# Swaps in a nanobody against a SAUR family protein

Target, a SAUR family protein from Pentapetalae: MAKKQGNHAKVAPKGHFVVYVGDELKRFRVPLSYLKNPAFKQLLERSAEEFGFSNHTCIVLPCDEATFHILVSDIAANEST

Starting nanobody (VHH): QVQLQESGGGLVQAGGSLRLSCAASRSLSNVIIMNWYRQPPGMQRELVATIKSGGSTTYADSVKGRFTISRDRARNTVYLQMNSLKPEDTGVYYCNALENIGGPDNMELYWGQGTQVTVSS

Structure prediction before any mutation:
């Protein structure tokens, strides 16, 4: 499901993709593996609802930078286990 | 190379109005989002108003009902109409824009250099 969503996004990233986060739209690269995480998928779905369902343009996450860093830390901890 | 230039700042009495402009040096064809920010003296820059590509707008609570963001696509300009100004609105005002310039890895974020707004009592 996360793999299929990545394949349908019209983006062919090399193991990472770009997101924009927070009030000042800071740019972050995230691993494609994050597409498997349910909380991250929900953020992407919310972004698609706000900006369109296609991921061929730009991914602006509807969360602040602090929330993003917590999510990324949680994903990284789960992947190591 | 896109440059954003803010204008319309200046000194104004409390209760007055100003209209800020943010003009792009070329047409921006696929804008995702445009914002206005302000940086009060000695404080961090804060988001003031947002306009998305579909036209929806949002505002910081401190400016709701007093400020209006709008976009003129023909003039490649975004505006901030500021009414009922207070001394607390004093600061440097910045605009930015995120543009899709040709595909999934071709996004550009442009920042203006800022315009000073000073509201005196």
């Amino acid at each position: 499901m996360a793999k299929k969503q990545g394949n349908h996004a019209k983006v062919a990233p090399k193991g990472h993709f770009v997101v924009y986060v927070g009030d000042e739209l800071k740019r972050f690269r995230v691993p494609l593996s994050y597409l498997k995480n349910p909380a991250f998928k929900q953020l992407l779905e919310r972004s698609a609802e706000e900006f369109g369902f296609s991921n061929h343009t730009c991914i602006v996450l509807p969360c602040d930078e602090a929330t993003f860093h917590i999510l990324v830390s949680d994903i990284a901890a789960n992947e190591s286990t | 190379q896109v440059q954003l230039q803010e204008s319309g700042g200046g000194l104004v009495q409390a209760g007055g109005s100003l209209r800020l402009s943010c003009a792009a040096s070329r047409s921006l064809s696929n804008v995702i989002i445009m914002n206005w920010y302000r940086q009060p003296p000695g404080m961090q820059r804060e988001l003031v108003a947002t306009i998305k590509s579909g036209g929806s707008t949002t505002y910081a609570d401190s400016v709701k009902g007093r400020f209006t963001i709008s976009r003129d696509r023909a003039r490649n300009t975004v505006y901030l109409q500021m009414n009922s100004l207070k001394p607390e609105d004093t600061g440097v005002y910045y605009c930015n824009a995120l543009e899709n310039i040709g595909g999934p890895d071709n996004m550009e974020l442009y920042w203006g250099q800022g315009t000073q707004v000073t509201v005196s009592s």

All structures and binding outcomes here are computed predictions, not assay measurements. Numbering is sequential along each chain rather than by an antibody scheme, and residues are the binder's unless marked as the target's.

The site combines acidic and hydrophobic surfaces. Framework residues Tyr37, Arg45, Leu47 and Trp111 meet the loop bearing target Asp23 and Glu24. Among the binding loops, CDR1 touches target Phe51 and Cys58, CDR2 reaches the helix at target Glu50 and Phe51, and CDR3 covers target Tyr20, Leu25, Thr57 and Cys58. Each step modifies the incumbent, the best design so far.

## Step 1: leucine in place of Ile101, phenylalanine in place of Pro104, asparagine in place of Asp105

Once these CDR3 swaps are made, binding is expected to increase greatly over the starting design. The pose shifts. Pro104 only grazed the target, whereas Phe104 rests against target Phe17. Asn105, replacing an unengaged aspartate, packs against target Phe17 and Val18 and hydrogen-bonds to the backbone of target Val18 and Thr57. Position 101 still makes no lasting contact, so its partners probably contribute more. All three swaps carry forward.

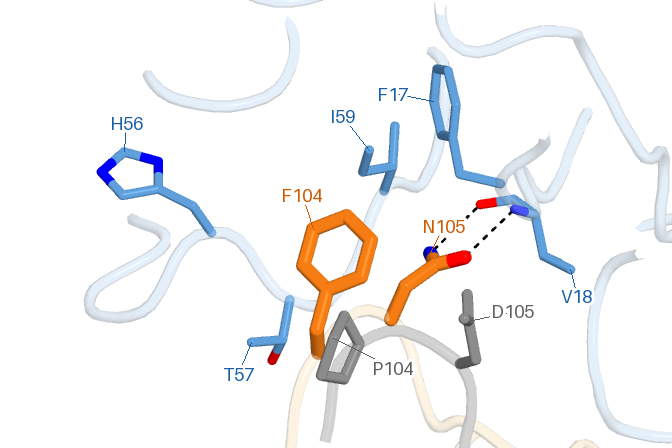
Asn105 and Phe104 near target Phe17, Val18 and Thr57, with old side chains gray, new ones orange and target residues blue. Dashes in these pictures mark polar contacts in a single prediction; the description keeps to bonds found in a majority of the models.

## Step 2: tryptophan in place of Ile33, valine in place of Asn105

Summary for this pair: a large predicted setback. No reliable pose emerges. Valine lacks the amide that suits Asn105 to the backbone at target Val18, and tryptophan may crowd the spot where Ile33 brushes target Leu25 and Phe51. Neither is kept.

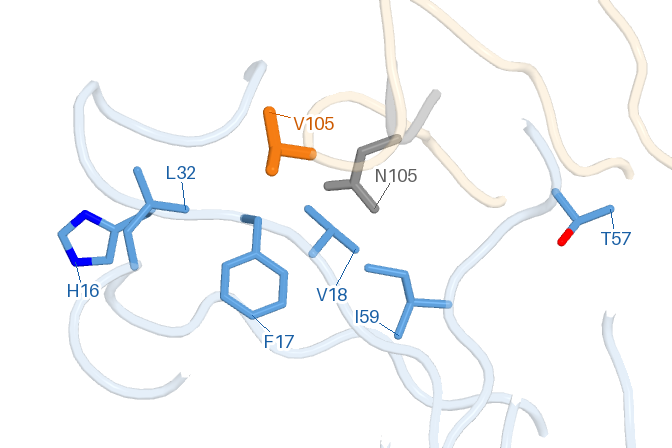
Valine in place of Asn105, with target Phe17, Val18 and Thr57.

## Step 3: tryptophan in place of Ser53, valine in place of Leu98, histidine in place of Phe104

Consider these swaps together: predicted affinity falls far below the incumbent's. The binder cannot be placed confidently. Valine may fall short of target Tyr20, which Leu98 reaches, and histidine offers target Phe17 a more polar ring. Tryptophan adds bulk where Ser53 skims target Phe51.

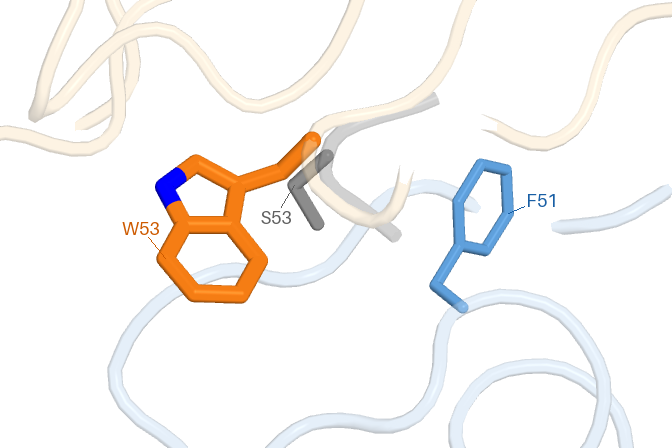
Tryptophan in place of Ser53, overlaid on the earlier pose beside target Phe51.

## Step 4: aspartate in place of Ile32, valine in place of Leu98, tyrosine in place of Leu109

For this entry, modelled binding deteriorates sharply from the incumbent's. The pose is uncertain. Ile32, Leu98 and Leu109 lay against target Cys58, Tyr20 and Leu25 respectively, so adding charge, shortening reach and adding bulk could each disturb hydrophobic packing.

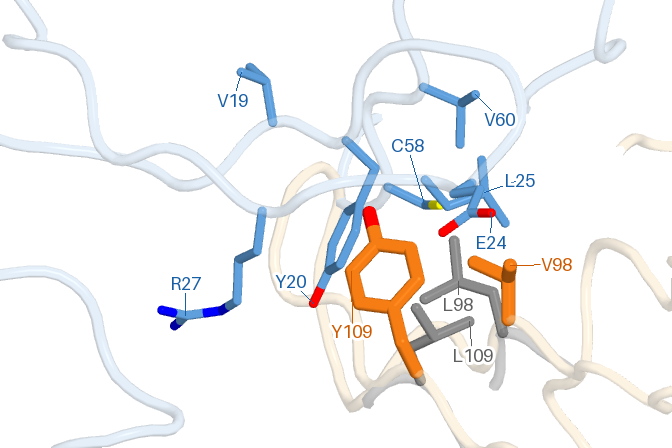
The Tyr109 and Val98 swaps on the earlier pose, with target Tyr20, Leu25 and Cys58.

## Step 5: tryptophan in place of both Ile33 and Asn35, isoleucine in place of Asn105

If these swaps are built in, the target is expected to find the binder a much looser partner. No convincing pose remains. Two large rings may not fit beside target Leu25, which the old CDR1 residues only brush, and isoleucine removes the polar side chain at 105.

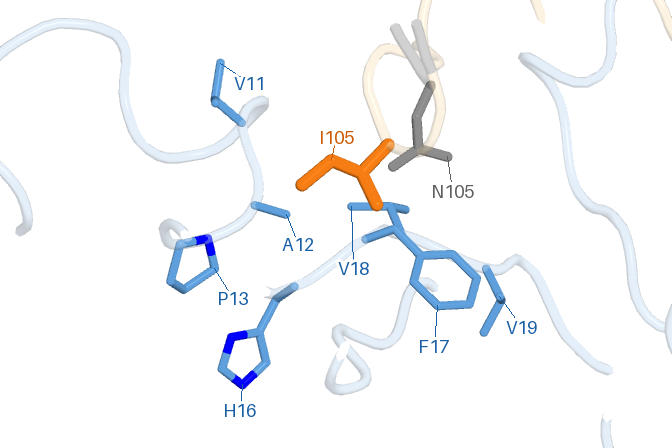
Isoleucine in place of Asn105 on the earlier pose, with target Phe17 and Val18.

## Step 6: alanine in place of Ser53, glycine in place of Asn100, tyrosine in place of Glu108

As a variant of the incumbent, this is predicted to be a far weaker binder. Gly100 loses the hydrogen bond to target Thr57, and Tyr108 trades a salt bridge with target Lys10 for packing against target Asn7. Framework packing by Tyr37 and Trp111 also diminishes. Ala53 grazes target Phe51 as serine did, making it the least likely cause.

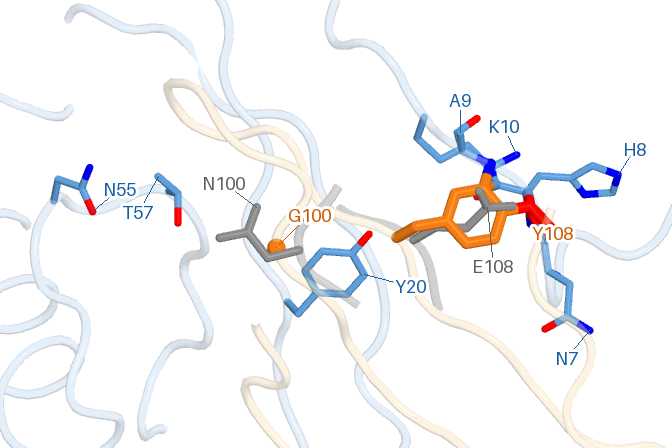
The Tyr108 and Gly100 swaps, with target Asn7, Lys10 and Thr57.

## Step 7: lysine in place of Ile33, threonine in place of Lys52, glutamate in place of Phe104

With these swaps made, binding is expected to decrease steeply relative to the incumbent. There is no trustworthy pose. Threonine cannot reproduce the salt bridge from Lys52 to target Glu50, and the new charges may be unwelcome near target Leu25, Phe51 and Phe17.

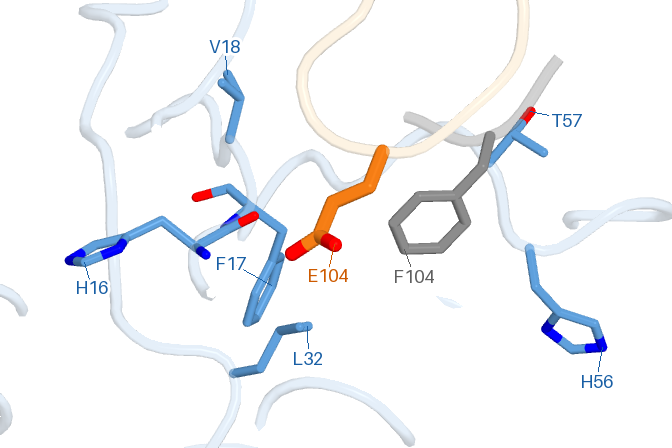
Glutamate in place of Phe104 on the earlier pose, with target Phe17 and Val18.

## Step 8: leucine in place of Ile32, aspartate in place of Asn105

Summary for these swaps: a predicted setback. Leu32 still touches target Cys58. Asp105 retains a hydrogen bond to target Val18 but loses its packing and the backbone bond to target Thr57. A neutral amide seems better suited here, though leucine may share the blame.

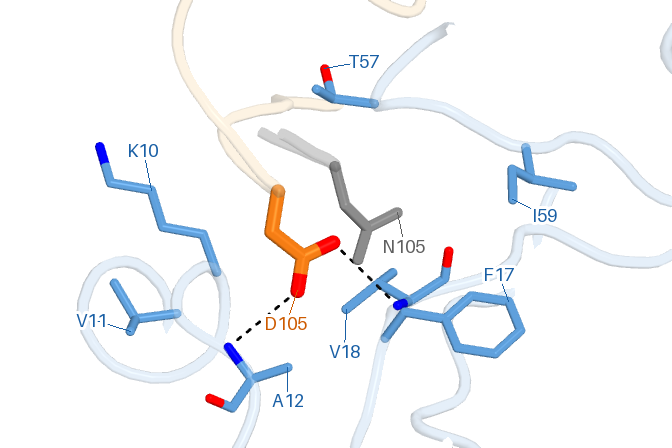
Aspartate in place of Asn105, with target Phe17, Val18 and Thr57.

## Step 9: lysine in place of Asn96, asparagine in place of Leu98, tryptophan in place of Phe104

Consider this CDR3 trio: computed affinity is greatly lowered relative to the incumbent. Without a dependable pose, the reasons are tentative. Asparagine puts a polar group where leucine covered target Tyr20, tryptophan needs more room beside target Phe17, and lysine adds length and charge near target Glu24 and Leu25.

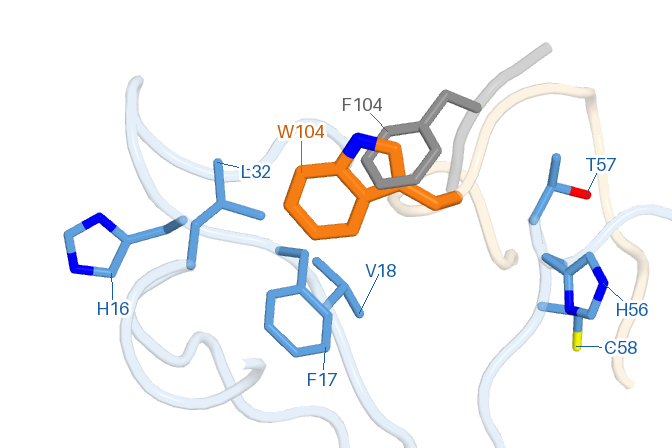
Tryptophan in place of Phe104 on the earlier pose, with target Phe17 and Thr57.

## Step 10: threonine in place of Lys52, arginine in place of Phe104

In this entry, predicted binding deteriorates severely. The binder finds no clear placement. The salt bridge to target Glu50 is again impossible, and a charged group replaces the ring beside target Phe17. Either could be responsible.

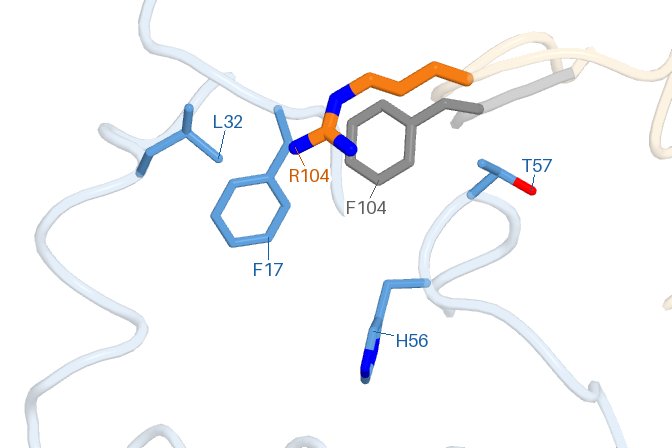
Arginine in place of Phe104, with target Phe17, His56 and Thr57.

## Step 11: phenylalanine in place of Lys52

If this swap is introduced alone, the binder is predicted to become a far looser partner. No pose is well supported. Lys52 lay against target Glu50 and Phe51 while pairing with the glutamate's charge. A ring can offer packing but no salt bridge, suggesting that the charge matters.

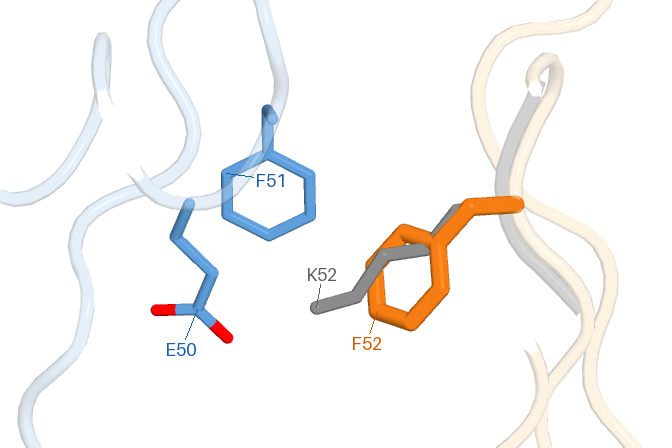
Phenylalanine in place of Lys52 on the earlier pose, with target Glu50 and Phe51.

## Step 12: aspartate in place of Gly54

As a variant of the incumbent, this is modelled as an about equally effective binder. Neither residue at this CDR2 position holds a steady target contact, which probably explains the tolerance. The incumbent remains the step 1 design.

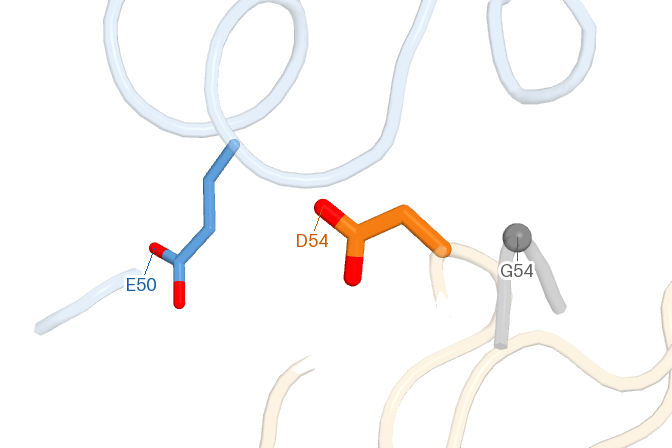
Aspartate in place of Gly54, with target Glu50.

## Step 13: serine in place of Met107

Once serine is in place, binding is expected to increase relative to the incumbent. Like methionine, it packs against target Tyr20 and Cys58, but it also hydrogen-bonds to the tyrosine. The pose shifts, and Leu98 and Asn100 now meet target Cys58, perhaps because the smaller residue lets CDR3 settle closer. Ser107 carries forward.

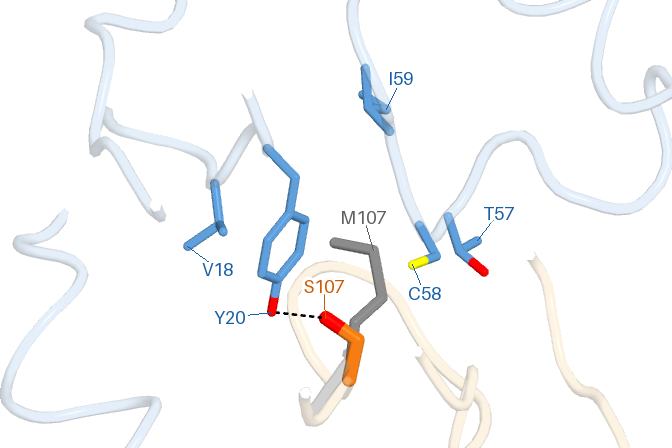
Serine in place of Met107, with target Tyr20 and Cys58.

## Step 14: arginine in place of Ser53, tyrosine in place of Ser107

Summary for this variant: a major predicted setback. Arg53 reaches target Phe53. Tyr107 contacts target Tyr20, Ile59 and the Thr57 backbone, but loses serine's hydrogen bond. As the pose moves, Ile32, Leu98 and Asn100 all leave target Cys58, a loss the new contacts apparently cannot offset.

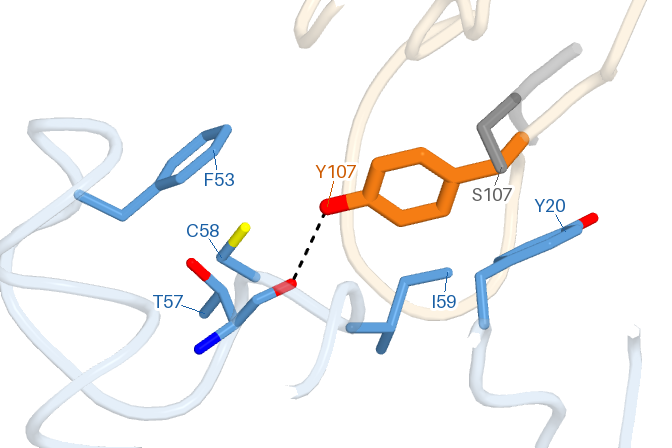
Tyrosine in place of Ser107, with target Tyr20, Thr57 and Ile59.

## Step 15: tyrosine in place of Ile32

Consider this CDR1 swap: predicted affinity is lowered relative to the incumbent. Ile32 fits against target Phe51, Asn55 and Cys58, whereas tyrosine keeps only the cysteine. The ring may be too large for this niche, and isoleucine stays.

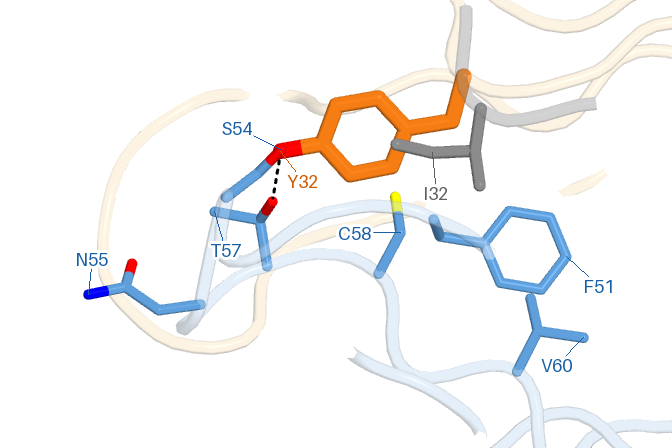
Tyrosine in place of Ile32, with target Phe51, Asn55 and Cys58.

## Step 16: threonine in place of Ile32, lysine in place of Asn35

For this entry, modelled binding improves on the incumbent's. Threonine, branched like isoleucine, stays against target Phe51 and Cys58 and adds a hydrogen bond to the cysteine's backbone. Where Asn35 only skimmed target Leu25, the longer lysine lies along it and bonds to the backbone of target Asp23.

Ile33 gains packing against target Leu25, and Asn30 and Asn100 against target His56. Some CDR3 contacts lapse, including the bond from Asn105 to target Val18. Both swaps carry forward, with their separate contributions unresolved.

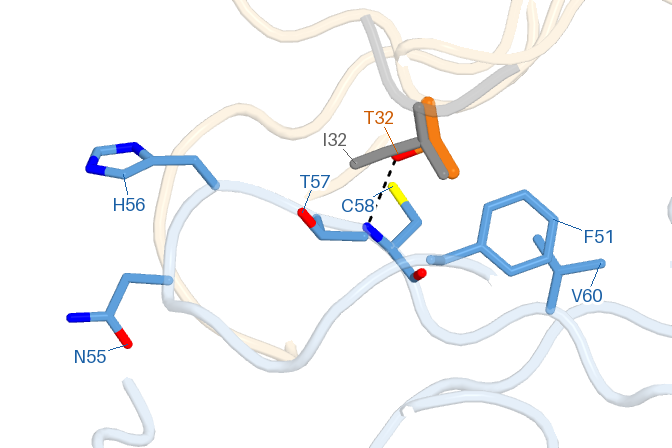
Threonine in place of Ile32, with target Phe51, His56 and Cys58.

## Step 17: alanine in place of Lys35

If alanine is engineered in here, the target is expected to find the binder a much looser partner. Ala35 reaches neither target Asp23 nor Leu25. Thr32 loses its hydrogen bond, and Asn30 and Ile33 their new packing, although CDR3 gains some contacts. Lys35 appears to steady CDR1 as a whole, and it stays.

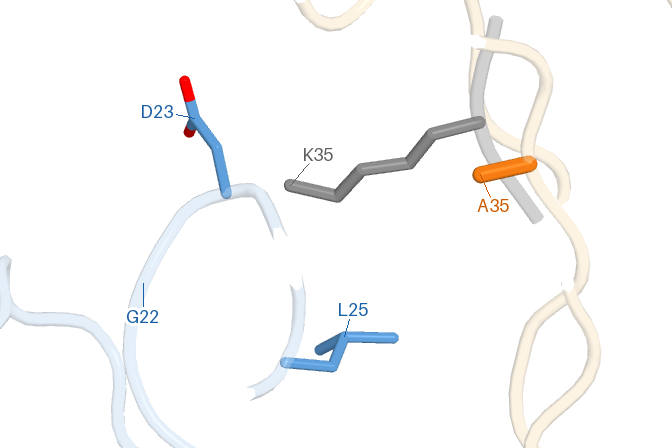
Alanine in place of Lys35, with target Gly22, Asp23 and Leu25.

## The resulting design

The best design is the incumbent from step 16: QVQLQESGGGLVQAGGSLRLSCAASRSLSNVTIMKWYRQPPGMQRELVATIKSGGSTTYADSVKGRFTISRDRARNTVYLQMNSLKPEDTGVYYCNALENLGGFNNSELYWGQGTQVTVSS

It carries Thr32, Lys35, Leu101, Phe104, Asn105 and Ser107, and is predicted to bind far better than the start, with a confidently modelled interface. CDR3 has changed partners along the way. Phe104 now packs against target Phe53, Ser54 and Ile59 and pairs backbones with target Val18, while Asn105 bonds to the backbone of target Ala12 and His16.

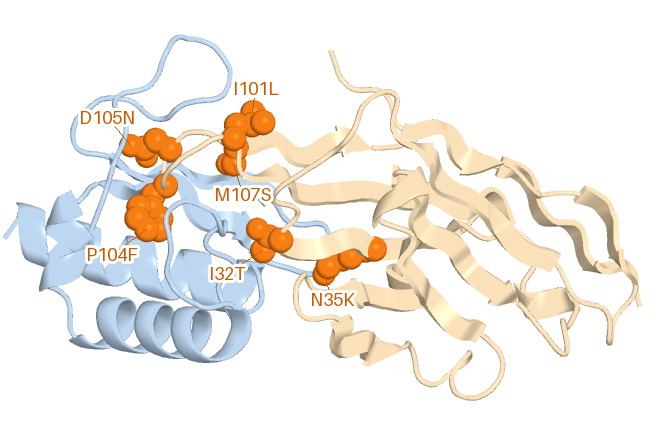
The final complex, with the target pale blue, the binder pale orange and side chains that differ from the start as orange spheres.

## What this target wants

The predictions favor hydrophobic packing interleaved with hydrogen bonds. In CDR1, that means a compact threonine at 32 against target Cys58 and a long lysine at 35 reaching target Asp23. In CDR3, it means leucines at 98 and 109 over target Tyr20 and Leu25, phenylalanine at 104, neutral amides at 100 and 105, and a small hydroxyl at 107. Arg45, Lys52 and Glu108 complement the charges of target Glu24, Glu50 and Lys10, while Tyr37, Leu47 and Trp111 cover the target's acidic loop.

Single swaps argue against rings at 32 and 52 and against trimming Lys35 to alanine. Combined swaps suggest, less firmly, avoiding tryptophan at 33, shorter residues at 98, charge at 104, hydrophobic residues at 105 and tyrosine at 107.